A tyrosine at the end of a helix, with a valine beside it and a phenylalanine nearby, marked this site on the target, a NIPSNAP domain-containing protein. Helical alanines and a few acidic residues made up much of the remaining surface. The binder was a nanobody. Every structure and binding outcome here was computed, and none was measured experimentally.

Target sequence: MTSQLRIYTMKPGAMEPFVALWREHVVPARAVYGFGVTGSWTTPDGAEFVWVVEFDGDLAAFEAADKAYYDSPERAALPTSPAEYIASMDLRMLAPVA

Starting nanobody: QVQLVESGGALVQPGGSLRLSCAASGFTLSDYAVRWYRQAPGKEREWVAGMIMKISYTSYEDSVKGRFTISRDDARNTVYLQMNSLKPEDTAVYYCNVYYRRDYWGQGTQVTVSS

This is the structural model for those sequences.
Amino acid sequence: MTSQLRIYTMKPGAMEPFVALWREHVVPARAVYGFGVTGSWTTPDGAEFVWVVEFDGDLAAFEAADKAYYDSPERAALPTSPAEYIASMDLRMLAPVA
Amino acid sequence: QVQLVESGGALVQPGGSLRLSCAASGFTLSDYAVRWYRQAPGKEREWVAGMIMKISYTSYEDSVKGRFTISRDDARNTVYLQMNSLKPEDTAVYYCNVYYRRDYWGQGTQVTVSS
């Protein structure tokens, strides 16, 4: 299991349309390439969307799947680019706490 | 209607081999990621292996690497799990899974490794 924390700072007014895009289109498109969702949250101030993407495999497998997803026709077919809603991103690889 | 059907589970001796099948209907399996899970009695379901069908990329849980191999037959809309060098710890119900707008699971096939 490989996991990545994704923290998006949202543009003003973008949270609701982003979450709709994410749930309806982004999650299914990533699933074609083997990705799952550990969880999703917003911060209490409503400014950030936080989610953890997971992949059943090691880091090399995660990176190969991630490249395939970003190059994919499924990603290209999203009705709106996620970048239109996101002001900035912070992405971090996660390790489990034993 | 989307369905997954696992088959090929049996009782085998330690060191033996089995090939499991996951046959899909209602969608084209080669457009998705296919995953194998297993569940031993009293345990949670655990991931075993997966294939990103679009790019033929396979990945395996550490305890099965080198022993288990995923393969495919697109003409039959089927994915296989070849299990070699079986151990008693591999005893479980094996499930295949595909996410296609939601998770789809088969009913499972029992693998028992015992003398």

Numbering ran sequentially along each chain rather than by an antibody scheme. In the starting model, the binder's CDR2 loop lay against target Tyr33, Phe55 and the alanine-rich helix running through Ala61 and Ala68. CDR1 met target Val32, CDR3 met Ala31, and framework residues reached Asp56. All replacements were made in the binder.

## Trial 1: positions 33 and 99

Alanine 33 to methionine in CDR1 was paired with tyrosine 99 to valine in CDR3. Ala33 had shared a backbone hydrogen bond with target Val32, and Tyr99 had rested against target Ala31. With both replacements, the complex was predicted to be less stable, and the starting design remained the running best. No reliable pose emerged, and the effects of the two replacements could not be separated.

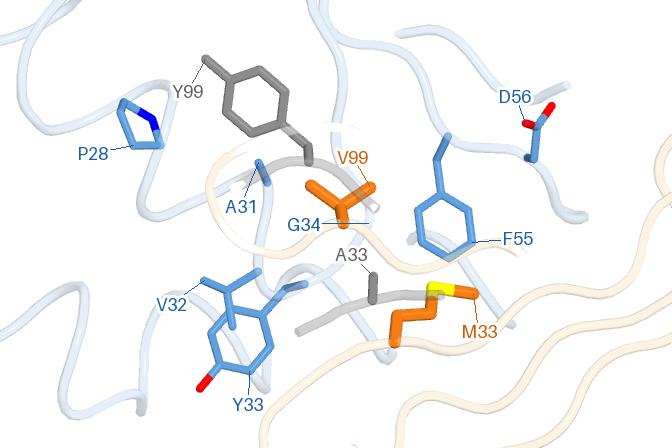
Alanine 33 to methionine and tyrosine 99 to valine, with old side chains gray, new ones orange, and target residues including Ala31 and Val32 blue. Throughout, dashed lines are the polar contacts of just the one model drawn; a bond that most other predictions lack is treated as absent in the text.

## Trial 2: position 52

Isoleucine 52 to valine shortened a CDR2 side chain that had touched target Tyr33, Phe55 and Ala65. The variant was predicted to bind more strongly and became the running best. Val52 kept Tyr33 and Phe55 and exchanged Ala65 for Gly34. Binder Ile55 shifted from target Ala68 to Ala65, binder Tyr57 gained Phe55 and Gly57, and binder Tyr37 lost its hydrogen bond to Asp56. The smaller side chain may have let the loop settle more comfortably.

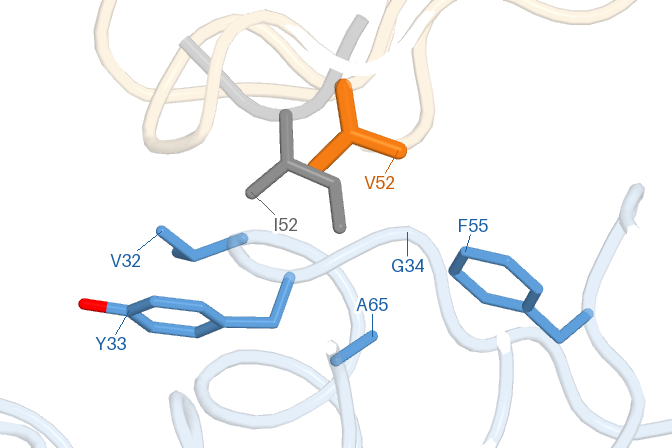
Isoleucine 52 to valine, with target Tyr33, Gly34, Phe55 and Ala65.

## Trial 3: positions 31 and 101

Aspartate 31 to asparagine came with arginine 101 to lysine. Asp31 in CDR1 had grazed target Val32, while Arg101 in CDR3 had hydrogen-bonded to the backbone of target Glu24. With the pair included, the binder was expected to outbind the running best, and both were carried forward. Asn31 still only grazed Val32, and Lys101 lay against target Pro28. Either that packing or the removal of a negative charge might have helped.

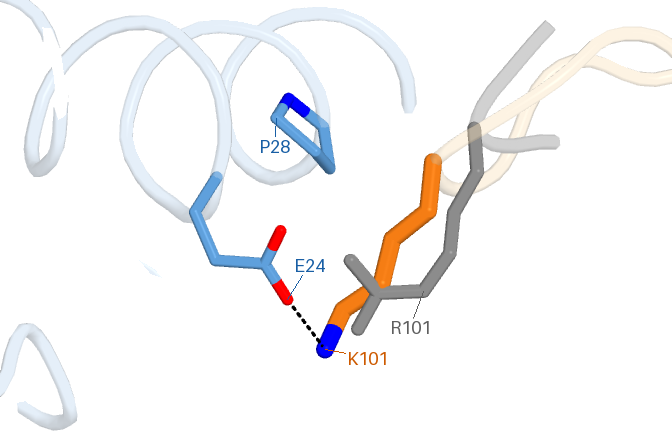
Arginine 101 to lysine, with target Glu24 and Pro28.

## Trial 4: positions 52 and 101

Valine 52 to isoleucine and lysine 101 to arginine restored two starting residues. Val52 had contacted target Tyr33, Gly34 and Phe55, and Lys101 had contacted Pro28. Once the binder acquired both, the modelled complex was less stable, and neither was kept. Ile52 regained its original contacts, while Arg101 only brushed target Glu24. Several neighbouring shifts from trial 2 were undone, consistent with a preference for valine, although the arginine may also have contributed.

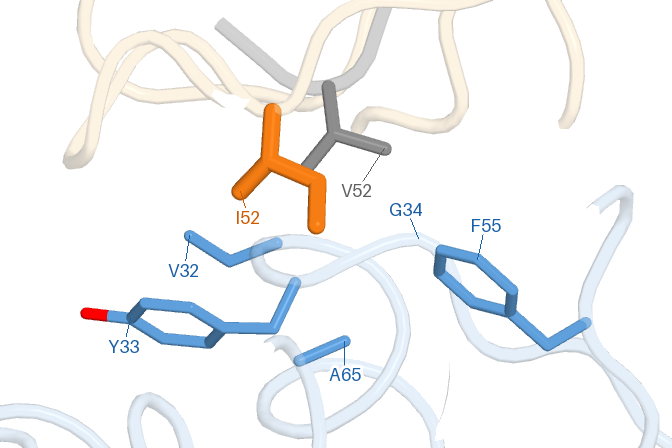
Valine 52 to isoleucine, with target Tyr33, Gly34, Phe55 and Ala65.

## Trial 5: position 32

Tyrosine 32 to leucine changed a CDR1 residue that had only light contact with target Val32 in the running best. The variant was predicted to bind less strongly and was dropped. Leu32 touched Val32 just as lightly, so the contacts did not explain the loss.

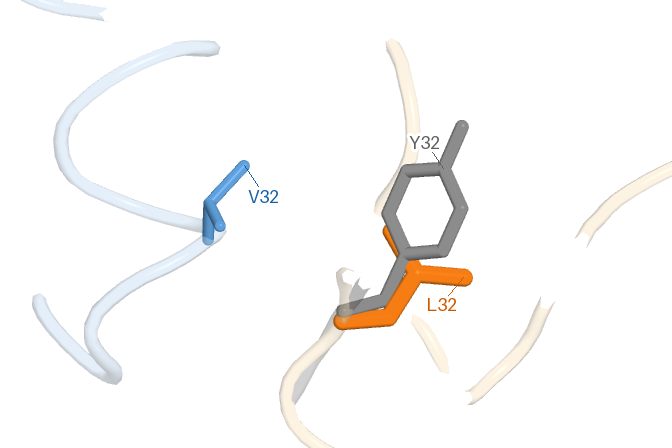
Tyrosine 32 to leucine, with target Val32.

## Trial 6: position 99

Tyrosine 99 to proline replaced the CDR3 ring that had lain against target Val27 and Ala31. With proline included, the binder was expected to underperform the running best, which stood. Pro99 scarcely reached Ala31. Its short ring probably covered less of the helix, and its constrained backbone may have altered the loop.

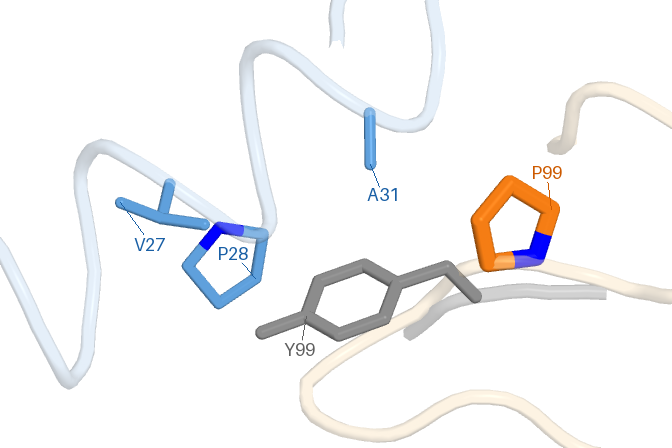
Tyrosine 99 to proline, with target Val27, Pro28 and Ala31.

## Trial 7: position 99

Tyrosine 99 to leucine put a branched aliphatic side chain where the ring had met target Val27 and Ala31. The resulting complex was computed to be less stable, so tyrosine stayed. Leu99 only skimmed target Ala31 and Gly34, suggesting that hydrophobicity without sufficient reach was not enough here.

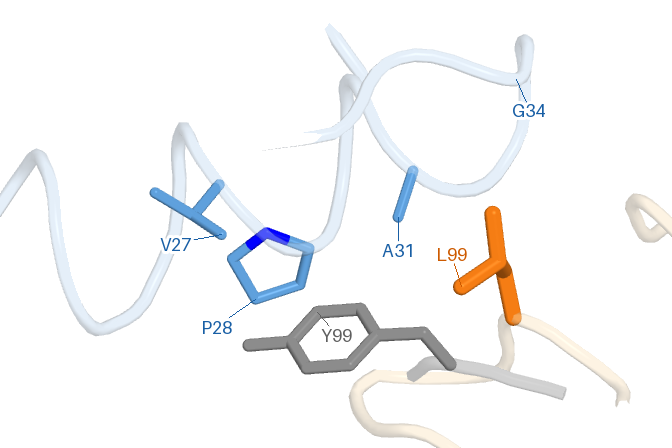
Tyrosine 99 to leucine, with target Val27, Ala31 and Gly34.

## Trial 8: position 52

Valine 52 to lysine changed the residue nestled against target Tyr33, Gly34 and Phe55. The variant was predicted to bind far less strongly and was set aside. It could not be placed on the target with confidence. A long, charged side chain probably suited this compact, nonpolar patch poorly.

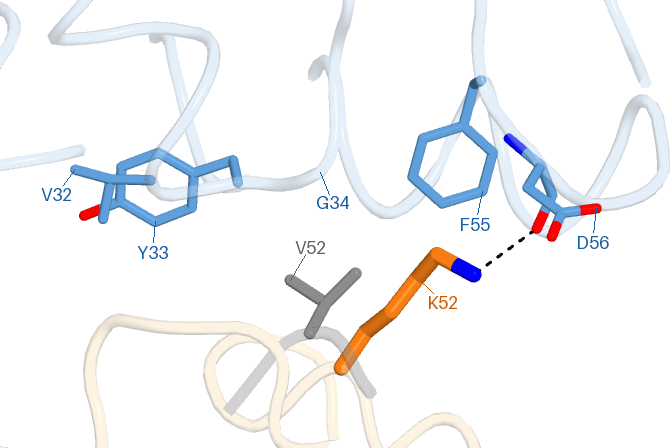
Valine 52 to lysine, with target Tyr33, Gly34, Phe55 and Asp56.

## Trial 9: position 33

Alanine 33 to phenylalanine enlarged a binder residue that had lightly touched target Ala31, Val32 and Gly34. Carrying it, the binder was expected to fall behind the running best, and alanine was retained. Phe33 pressed against target Gly34, and the hydrogen bond to the backbone of target Asp56 passed from binder Ser59 to Tyr57. The added bulk may have nudged the binder into a less favorable seat.

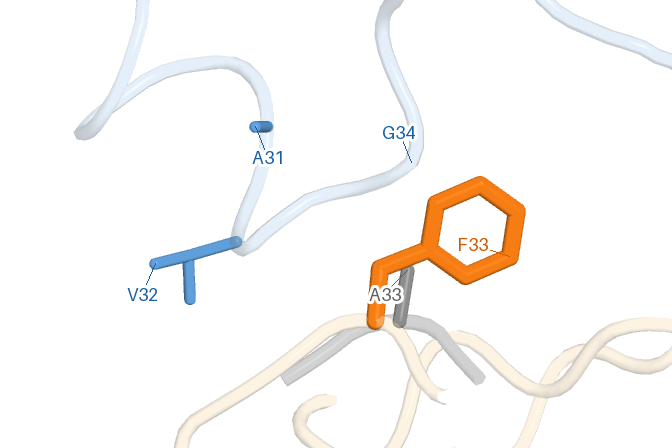
Alanine 33 to phenylalanine, with target Ala31, Val32 and Gly34.

## Trial 10: position 100

Tyrosine 100 to phenylalanine removed the hydroxyl from a CDR3 residue with no consistent target contact. With this replacement, the complex was predicted to be about as stable as before, and the running best was unchanged. Phe100 made no lasting contact either, so the hydroxyl appeared to matter little.

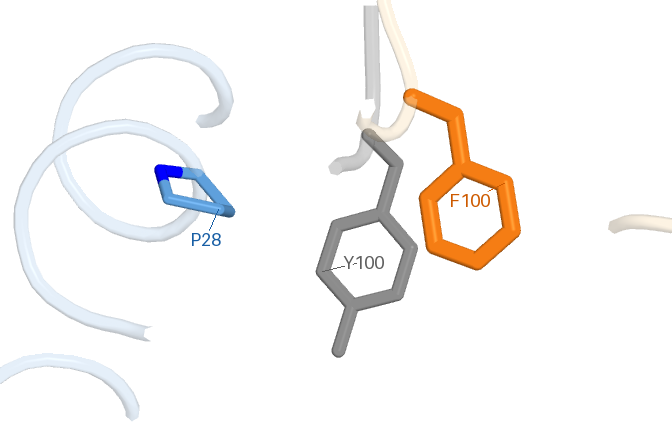
Tyrosine 100 to phenylalanine, with target Pro28.

## Trial 11: position 57

Tyrosine 57 to leucine replaced a CDR2 ring that had contacted target Phe55, Gly57 and Ala61. The variant was predicted to bind far more strongly and became the running best. Leu57 sat against target Ala61 and Ala65, a helical turn apart. Binder Ile55 moved from Ala65 back to Ala68, and binder Tyr37 recovered its hydrogen bond to target Asp56. Binder Val52 lost Gly34, and Ser59 lost its bond to the Asp56 backbone. Leucine probably fitted the shallow, nonpolar alanine surface better than the larger, polar-tipped ring had.

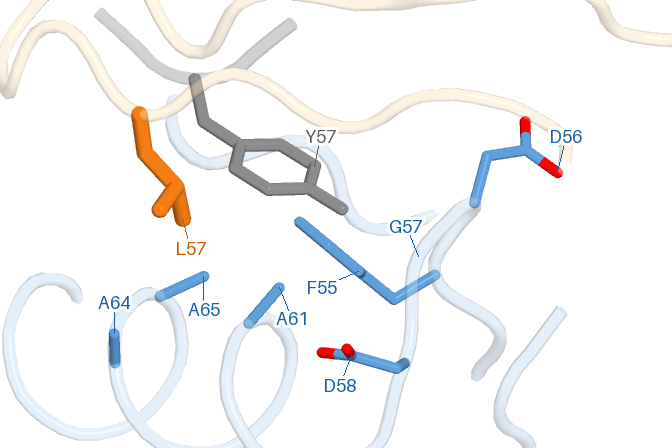
Tyrosine 57 to leucine, with target Phe55, Gly57, Ala61 and Ala65.

## Trial 12: positions 52 and 57

Valine 52 to leucine was combined with leucine 57 to valine. Val52 had touched target Tyr33 and Phe55, and Leu57 had touched Ala61 and Ala65. With this swap, the binder was expected to trail the running best by a wide margin, and it was discarded. No dependable pose was found. Composition was unchanged, so the shape at each position probably mattered, though neither replacement could be blamed alone.

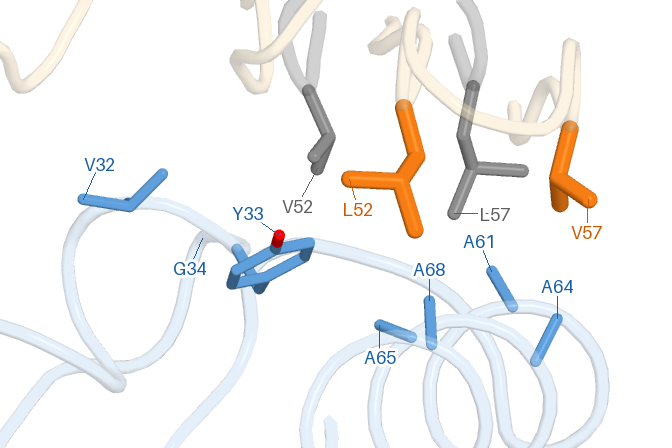
Valine 52 to leucine and leucine 57 to valine, with target Tyr33, Ala61 and Ala65.

## Trial 13: position 31

Asparagine 31 to histidine altered a residue at the fringe of target Val32. With histidine in place, the modelled complex was about as stable as before, and asparagine stayed. His31 made the same faint contact, as might be expected at the edge of an interface.

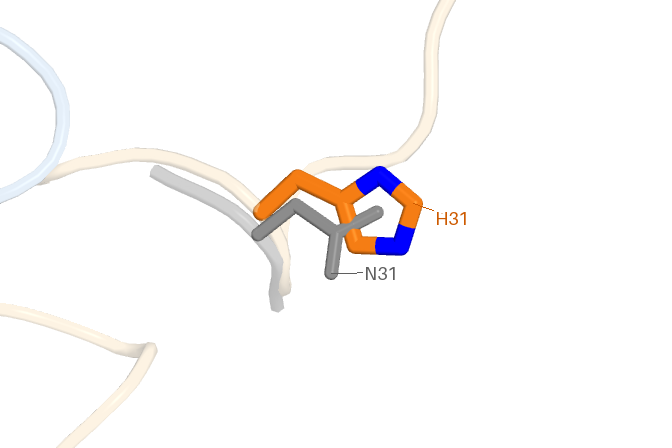
Asparagine 31 to histidine, with no target residue close enough to be drawn.

## Trial 14: position 55

Isoleucine 55 to tyrosine changed the CDR2 residue resting on target Ala68. The variant was predicted to bind much less strongly and was not kept. Its pose was uncertain, but the long aromatic side chain may have lacked room against the helix.

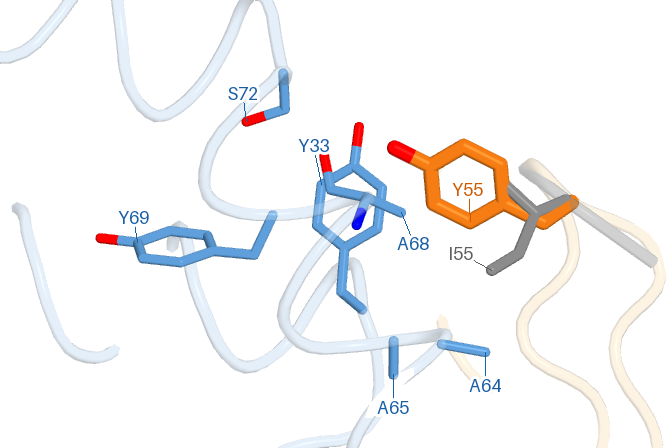
Isoleucine 55 to tyrosine, laid onto the earlier design's pose, with target Ala65, Ala68, Tyr69 and Ser72.

## Trial 15: position 31

Asparagine 31 to leucine made the residue that grazed target Val32 nonpolar. With leucine included, the binder was expected to track the running best closely, and the replacement was not adopted. Leu31 again only grazed Val32, suggesting a tolerant position.

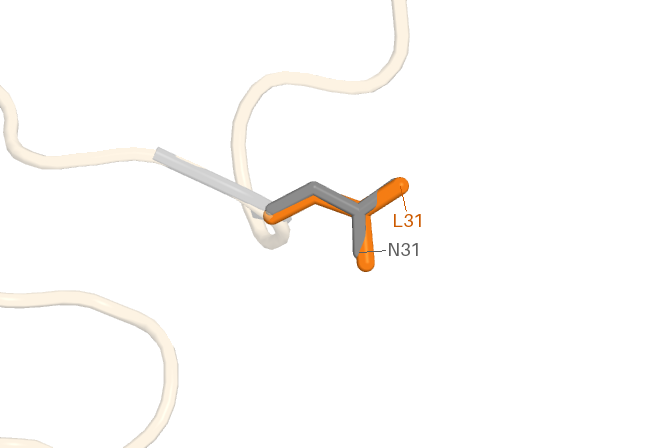
Asparagine 31 to leucine, with no target residue near enough to appear.

## Trial 16: position 52

Valine 52 to glutamine introduced an amide where valine had met target Tyr33 and Phe55. Once the binder acquired it, the complex was computed to be far less stable, and valine stayed. There was no trustworthy pose. Glutamine, like lysine, was longer and more polar than valine, so size or polarity could plausibly disrupt this patch even without a charge.

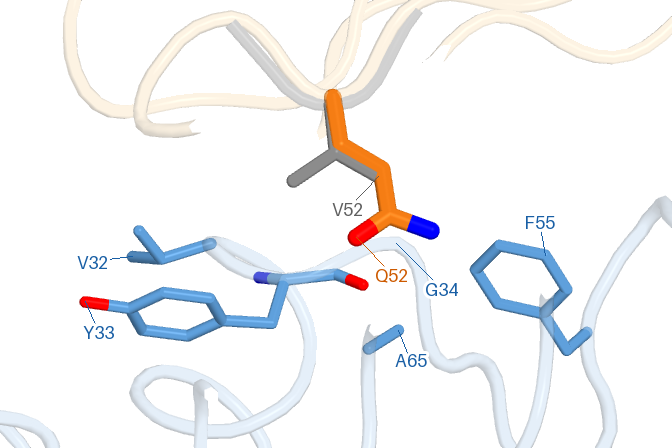
Valine 52 to glutamine, laid onto the earlier design's pose, with target Tyr33, Phe55 and Ala65.

## Trial 17: position 54

Lysine 54 to histidine replaced a CDR2 residue that had lain along target Val32 and Tyr33 and formed a salt bridge with Glu74. The variant was predicted to bind far less strongly and was dropped. His54 kept the packing but lost the salt bridge. Being shorter and mostly uncharged at neutral pH, histidine probably could not stand in as the glutamate's partner.

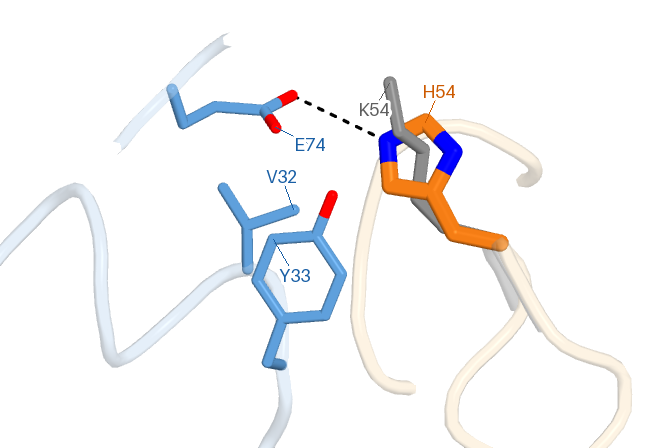
Lysine 54 to histidine, with target Val32, Tyr33 and Glu74.

## Trial 18: positions 99 and 100

Tyrosine 99 to arginine came with tyrosine 100 to arginine. Tyr99 had contacted target Pro28 and Ala31, while Tyr100 had no regular partner. With both included, the binder was expected to roughly match the running best, which stood. Arg99 lay against target Ala31 and Gly36 and formed a salt bridge with target Glu54. Arg100 brushed Ala31, and binder Tyr32 lost its packing against target Val32. The gains and losses may have cancelled.

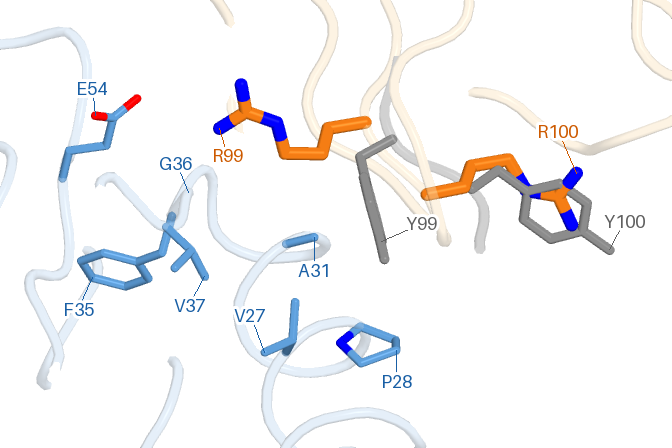
Tyrosine 99 to arginine and tyrosine 100 to arginine, with target Pro28, Ala31, Gly36 and Glu54.

## The overall best

The best design came from trial 11 and carried aspartate 31 to asparagine, isoleucine 52 to valine, tyrosine 57 to leucine and arginine 101 to lysine. It was predicted to bind far better than the start, with a confidently modelled interface.

Final nanobody: QVQLVESGGALVQPGGSLRLSCAASGFTLSNYAVRWYRQAPGKEREWVAGMVMKISLTSYEDSVKGRFTISRDDARNTVYLQMNSLKPEDTAVYYCNVYYKRDYWGQGTQVTVSS

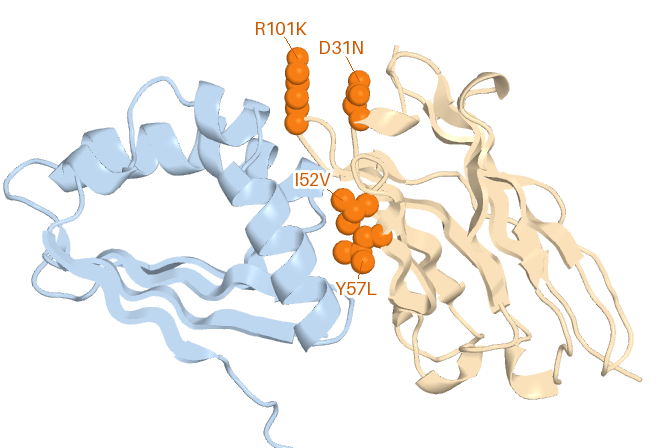
The whole final complex, with the target pale blue, the binder pale orange and the side chains that differ from the start as orange spheres.

## What the target wanted

The predictions favored compact aliphatic side chains in CDR2: valine at 52 against target Tyr33 and Phe55, leucine at 57 against Ala61 and Ala65, and isoleucine at 55 against Ala68. They also favored lysine at 54, long enough to lie along target Val32 and Tyr33 and pair with Glu74.

Around that core, the final model placed binder Tyr32 on target Val32 and binder Tyr99 on Pro28 and Ala31. Target Asp56 was held by a salt bridge from binder Arg35, a hydrogen bond from Tyr37 and packing from Trp47. Binder Asn31 and Lys101 were favored as a pair, while positions 31 and 100 tolerated several side chains.

The predictions disfavored larger or polar residues at binder position 52, tyrosine at 55 or 57, histidine at 54, phenylalanine at 33, leucine at 32, and the shorter proline or leucine at 99.